The surface of Salmonella ChbR, an AraC-family regulator, that this nanobody covers is largely helical, with aromatic and aliphatic side chains lying among charged ones.

Target sequence: MTFYIINRLRHYREEQVYDDIPQWLKATVEIMHDKTQFGEHALENMVRLSAKSQEYLTRATRRYYSKTPMQIINEIRINFAKKQLEMTNYSVTDIAYEAGYSSPSLFIKTFKKMTSFTPNSYRKRLTEINE

Starting nanobody sequence: QVQLQESGGGLEQPGGSLRLSCATSGVPIFFLIVGWYRQAPGKQRELVATFGSEDNINYADFVEGRFTISRDNAKNTVYLQMNGLRPEDTAVYYCHAKDNLFVLIPSESYWGQGTQVTVSS

Modelled complex:
Amino acid sequence: MTFYIINRLRHYREEQVYDDIPQWLKATVEIMHDKTQFGEHALENMVRLSAKSQEYLTRATRRYYSKTPMQIINEIRINFAKKQLEMTNYSVTDIAYEAGYSSPSLFIKTFKKMTSFTPNSYRKRLTEINE
Amino acid sequence: QVQLQESGGGLEQPGGSLRLSCATSGVPIFFLIVGWYRQAPGKQRELVATFGSEDNINYADFVEGRFTISRDNAKNTVYLQMNGLRPEDTAVYYCHAKDNLFVLIPSESYWGQGTQVTVSS
Repeated sequence: MTFYIINRLRHYREEQVYDDIPQWLKATVEIMHDKTQFGEHALENMVRLSAKSQEYLTRATRRYYSKTPMQIINEIRINFAKKQLEMTNYSVTDIAYEAGYSSPSLFIKTFKKMTSFTPNSYRKRLTEINE
Repeated sequence: QVQLQESGGGLEQPGGSLRLSCATSGVPIFFLIVGWYRQAPGKQRELVATFGSEDNINYADFVEGRFTISRDNAKNTVYLQMNGLRPEDTAVYYCHAKDNLFVLIPSESYWGQGTQVTVSS
């Protein structure tokens, strides 16, 4: 019962926080889902799109999303990569570069940190689930 | 693509039991909030139970301890054990899933086709 109420409030707070978020910040985060923006130079792109200083952007993302700009960027990149692993047979190396990472090693470490799978083990798990 | 397939519905007598299953493909189930909803004829679809992130389980008040939701990560399946069935539990039961890996990513909702539960009066 307590967990039900806490989860309902968490969901409601997230929806309420989204409604309270300044329009410039909502718009910035929405545009960052574009591959041309989350790819190379993603942090510079996000700062430019926000029309704010990096410091101001960082305070705003922490206040409204409880995340830094790079944490938001990594979530977008890793979600893109996860979808690529699900829908294509592209190599892990190609997916890393397409997601905007400068090296496959950095991508693999970040993917594992955020999803608990390496990219290869993720595909293996998908094969097992889809059998 | 996430796909959901419900099974386990059927006809029961009052006081009986049914176990609903929601087999999930396309994404490991621990990334998802998976829930059961029901819709009786002429009524709005209503939440029954959810198995959410961090293993948080929630039930609607009308469940009154009669139903238990559980998850089997190895089988990528969520279950709803329904005990003490009543005629008012008669409805189509739907599995619903929402990707909860990253809160900021616009979440897609996925619905199964539904399974009929009928409790005779």

Residues are numbered sequentially along each chain, not by an antibody scheme. All structures and binding changes described here are computational predictions, not measurements.

At the outset, the binder's CDR1 rests Pro28, Phe30 and Phe31 against target Phe117. In CDR3, Asp99 forms a salt bridge with target Lys82, while Leu101, Phe102, Leu104 and Ile105 supply nonpolar contacts. The framework meets target Arg125 and Ile129. Each trial modifies the best design so far, called the parent sequence.

The first trial combines G26R in CDR1 with I57L in CDR2, and predicted affinity falls. Binder Gly26 had made a backbone hydrogen bond to target Asn130, whereas Ile57 had no stable contact. The variant cannot be placed reliably on the target, and the effects of the two substitutions cannot be separated.

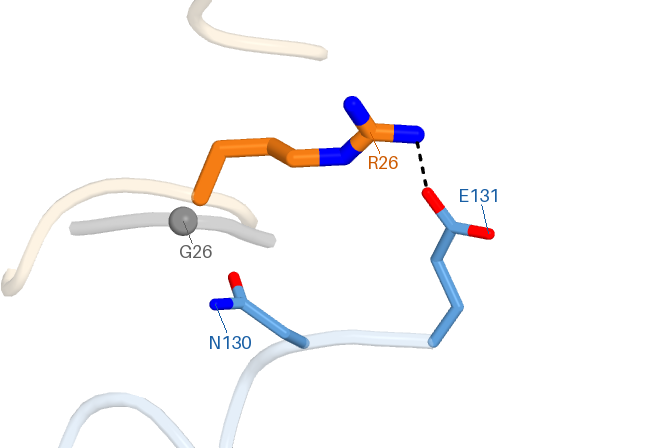
G26R beside target Asn130 and Glu131, with the old side chain in gray, the new in orange and target residues in blue. Here and below, any dashes link polar atoms that lie close in one sampled model; a bond that most other predictions lack is treated as absent in the text.

Together, N100G and V103P in CDR3 make for a far better binder in the model. Neither position holds a steady contact before or after, but the nanobody shifts on the target. Glycine permits unusual backbone angles and proline restricts them, so the pair may shape a turn that presents the neighboring Leu101, Phe102 and Leu104 more favorably. This variant becomes the parent sequence.

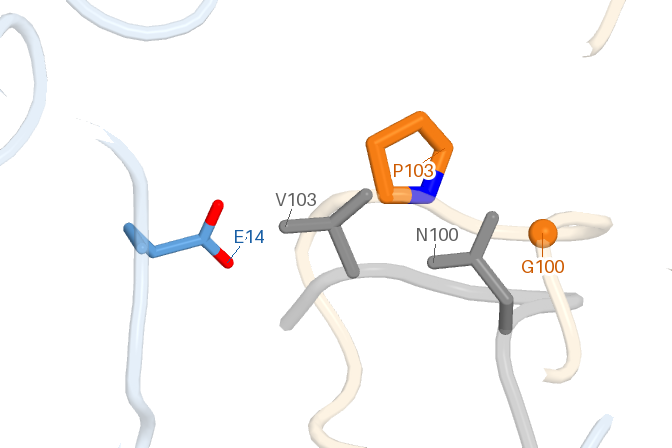
N100G and V103P, shown with target Glu14.

If G26S and the CDR3 substitution K98Y are introduced, the target is expected to find the nanobody a far looser partner. Binder Lys98 had no lasting contact, while Gly26 had bonded to target Asn130. No dependable binding arrangement emerges, and either change could be responsible.

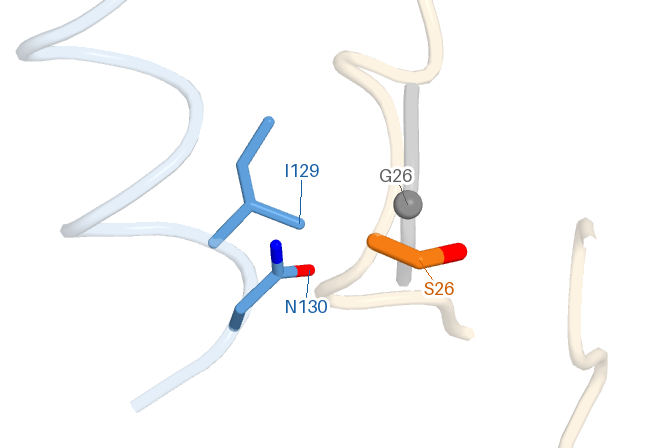
G26S overlaid on the parent's pose, near target Ile129 and Asn130.

The binder bearing P103V and P106V is predicted to underperform the parent sequence by a wide margin. Its Pro106 had rested on target Tyr12, although Pro103 had no steady partner. Removing both prolines plausibly loosens CDR3, which would explain why the complex becomes poorly defined.

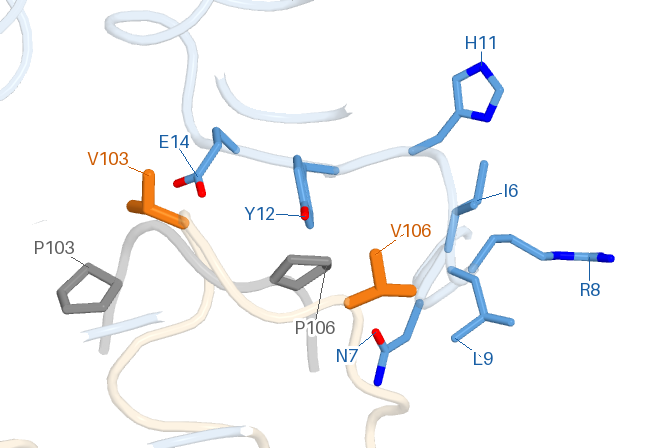
P103V and P106V overlaid on the parent's pose, with target residues including His11, Tyr12 and Glu14.

With F102R and L104E, the nanobody is predicted to bind much less strongly. Binder Phe102 had nestled against target Glu75, Ile78, Asn79 and Met114, and binder Leu104 against target Tyr65, Lys67 and Ile72. Although the new charges look complementary to Glu75 and Lys67, no convincing complex results. These patches probably reward nonpolar packing, and burying a charge means paying to strip away its water.

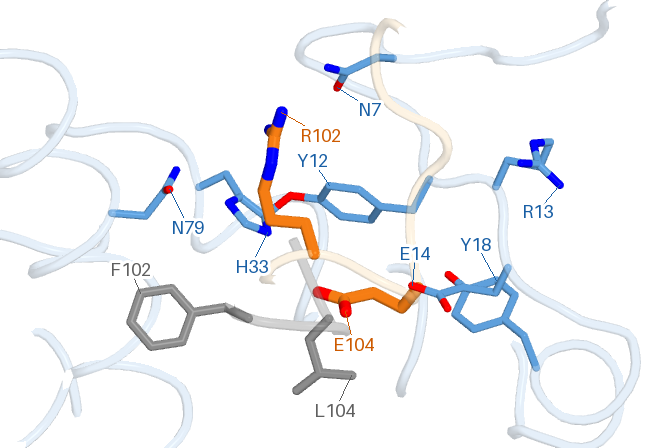
F102R and L104E overlaid on the parent's pose, with target residues including Tyr12, His33 and Asn79.

For the G26D variant, computed affinity drops steeply. The parent's arrangement, with its backbone bond to target Asn130, gives way to an uncertain one. This single substitution isolates binder position 26. Since positive, neutral and negative replacements all appear in poorer variants, the likely requirement is glycine's small size or backbone freedom.

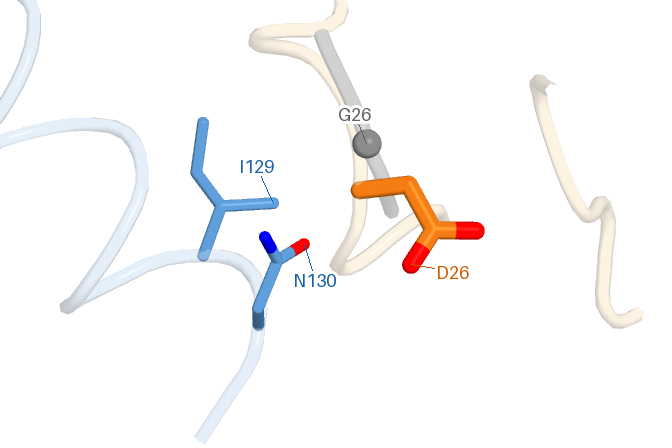
G26D overlaid on the parent's pose, beside target Ile129 and Asn130.

Pairing F102Y with E108R in CDR3 makes for a far worse predicted binder, with no trustworthy placement. Tyrosine adds a hydroxyl to the ring that lay against target Ile78 and Met114, where it may be hard to accommodate. However, binder Glu108, despite lacking a steady contact, undergoes a charge reversal that could also matter.

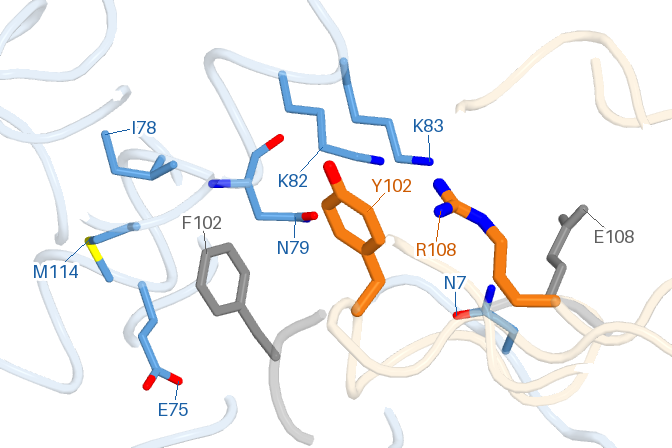
F102Y and E108R overlaid on the parent's pose, with target residues including Glu75, Ile78, Asn79 and Met114.

If S107T is engineered into CDR3, the target is expected to find an essentially unchanged partner. The nanobody shifts, but neither serine nor threonine engages the target consistently. The parent sequence keeps Ser107.

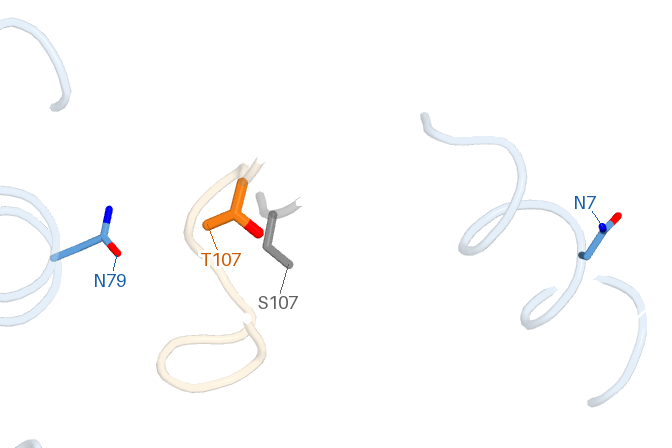
S107T, shown with target Asn7 and Asn79.

The binder bearing F30M in CDR1 outperforms the parent sequence in the model. In that parent, Phe30 only grazes target Thr115 and Ser116, whereas Met30 settles against target Phe117. A flexible, sulfur-containing chain may reach this aromatic surface more easily than a rigid ring does. Met30 is carried forward.

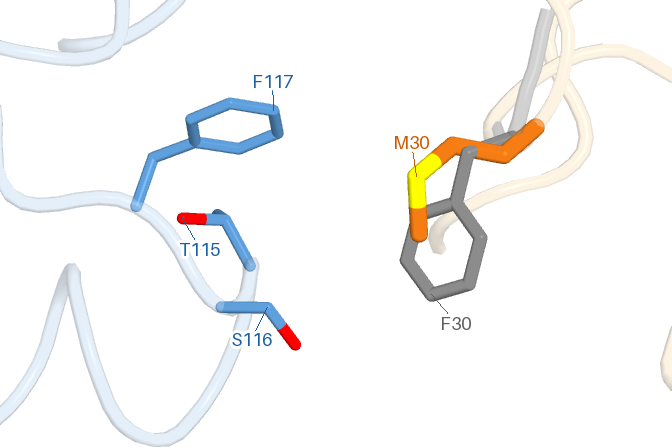
F30M beside target Thr115, Ser116 and Phe117.

Given F31M and Y110W, the nanobody is predicted to bind far less strongly. Binder Met31 retains the contacts of Phe31 with target Lys82, Thr115 and Tyr122 but loses Phe117. As the pose shifts, binder Pro28 gains target Phe117 and Arg125, while binder Leu101 and Leu104 part from target Lys82 and Lys67, respectively. Position 110 in CDR3 has no steady contact either way, so the missing ring at 31 is the likelier cause, though it is not tested alone.

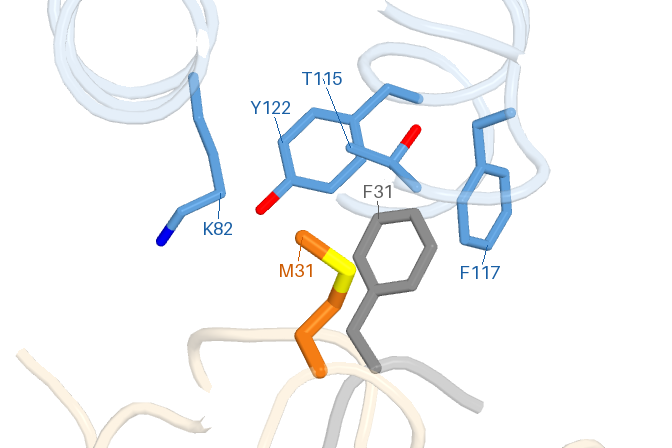
F31M among target Lys82, Thr115, Phe117 and Tyr122.

For the V27T variant, predicted affinity rises. In CDR1, Val27 had merely brushed target Lys82, Glu86, Tyr122, Leu126 and Ile129. Threonine has nearly the same shape but replaces a methyl with a hydroxyl, and it hydrogen-bonds to the first three of these. Binder Asp99 also gains a salt bridge to target Lys83. The benefit seems to come from satisfying a polar cluster without adding bulk, and Thr27 joins the parent sequence.

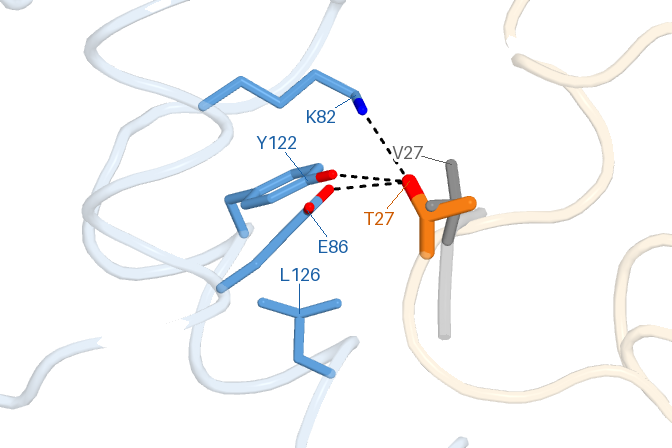
V27T among target Lys82, Glu86, Tyr122 and Leu126.

S109D makes for about the same binder in the model. This CDR3 position has no persistent contact as either residue, so the added charge apparently finds no partner. The substitution is not kept.

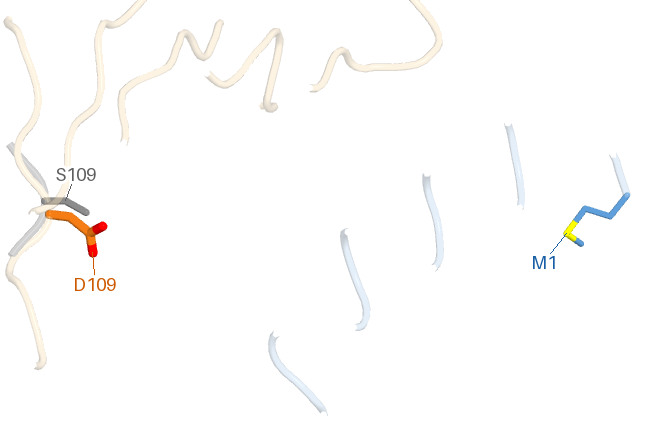
S109D, shown with target Met1.

If D99S is introduced, the target is expected to find a much looser partner. Binder Asp99 had bridged target Lys82 and Lys83, which a short, neutral serine cannot do. The variant has no well-defined placement, suggesting that this charge pairing anchors CDR3.

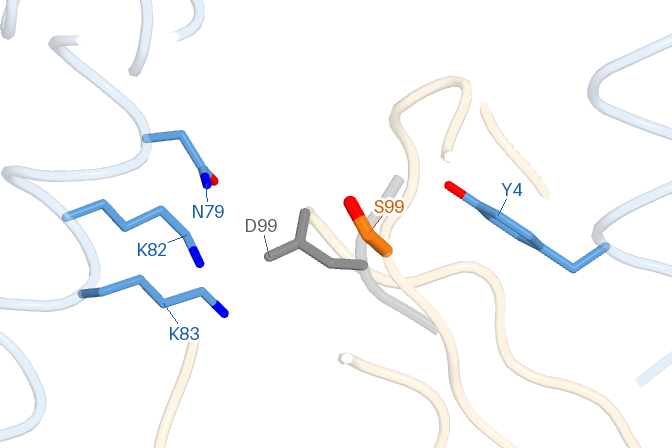
D99S overlaid on the parent's pose, with target Tyr4, Asn79, Lys82 and Lys83.

The binder bearing T50S and L101Q is predicted to underperform the parent sequence. Position 50, in CDR2, makes no steady contact in either form. Binder Gln101 trades leucine's packing against target Lys82 for hydrogen bonds to that lysine and the backbone of target Met114. In the shifted complex, binder Leu104 gains a backbone hydrogen bond to target His33 but leaves target Lys67, and binder Thr27 loses its bond to Lys82. The new bonds apparently do not repay what is lost.

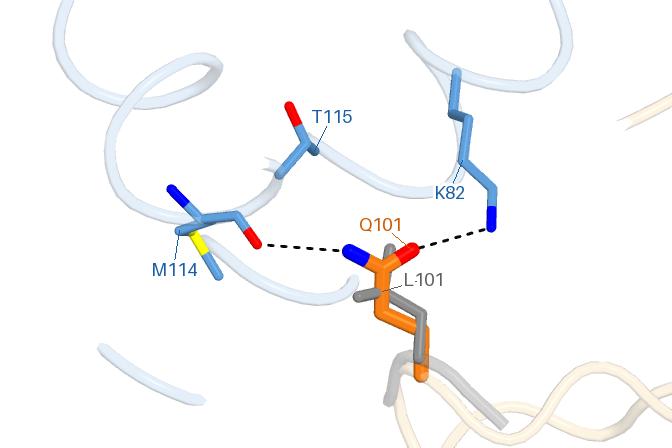
L101Q beside target Lys82, Met114 and Thr115.

With I33M in CDR1 and F102V in CDR3, the nanobody is predicted to bind much less strongly, and its position becomes uncertain. Binder Ile33 had no stable target contact, though it may support the fold. Valine is nonpolar but probably too small to span target Glu75, Ile78, Asn79 and Met114 as phenylalanine did.

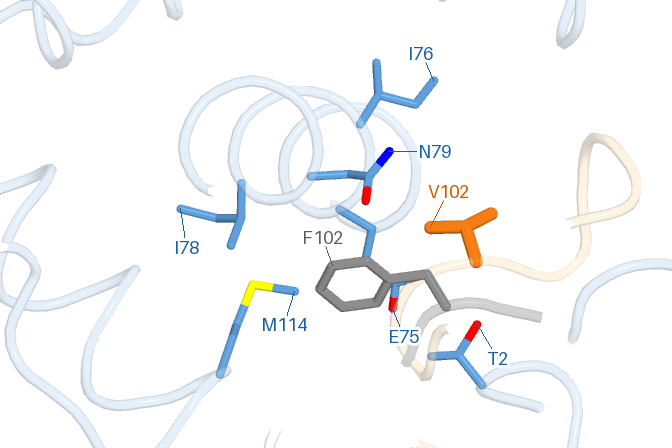
F102V with target residues including Glu75, Ile78, Asn79 and Met114.

For P103V alone, computed affinity falls sharply. Binder Pro103 had no steady contact, and valine only skims target Glu75 as the nanobody shifts. Because Gly100 remains, this reversal shows that the proline matters in its own right, presumably by shaping CDR3.

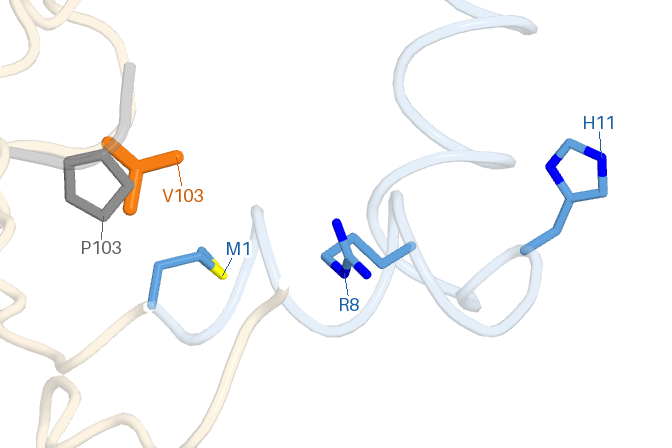
P103V, shown with target Met1, Arg8 and His11.

The best design overall carries V27T, F30M, N100G and V103P, and is predicted to bind far better than the starting nanobody.

Final sequence: QVQLQESGGGLEQPGGSLRLSCATSGTPIMFLIVGWYRQAPGKQRELVATFGSEDNINYADFVEGRFTISRDNAKNTVYLQMNGLRPEDTAVYYCHAKDGLFPLIPSESYWGQGTQVTVSS

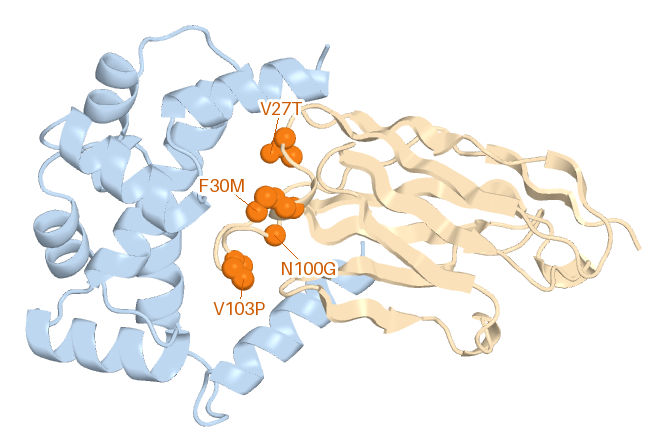
The final complex, with the target in pale blue, the binder in pale orange and side chains that differ from the start as orange spheres.

The predictions favor a binder that surrounds target Lys82 with a small hydroxyl-bearing residue at position 27, a carboxylate at 99 that also reaches target Lys83, and nonpolar packing from Phe31 and Leu101. Binder Phe102, Leu104 and Ile105 cover the adjoining surface, while the framework holds target Arg125 and Ile129. Methionine is preferred to phenylalanine at binder position 30, although its contact with target Phe117 is not among the steady ones in the final complex.

Loop shape appears to matter too, favoring binder Gly26 and Pro103, with Gly100 and Pro106 retained on less direct evidence. The predictions argue against adding a side chain at 26 or removing the charge at 99. From paired substitutions only, they also discourage replacing the phenylalanines at 31 and 102 or making 101 and 104 polar.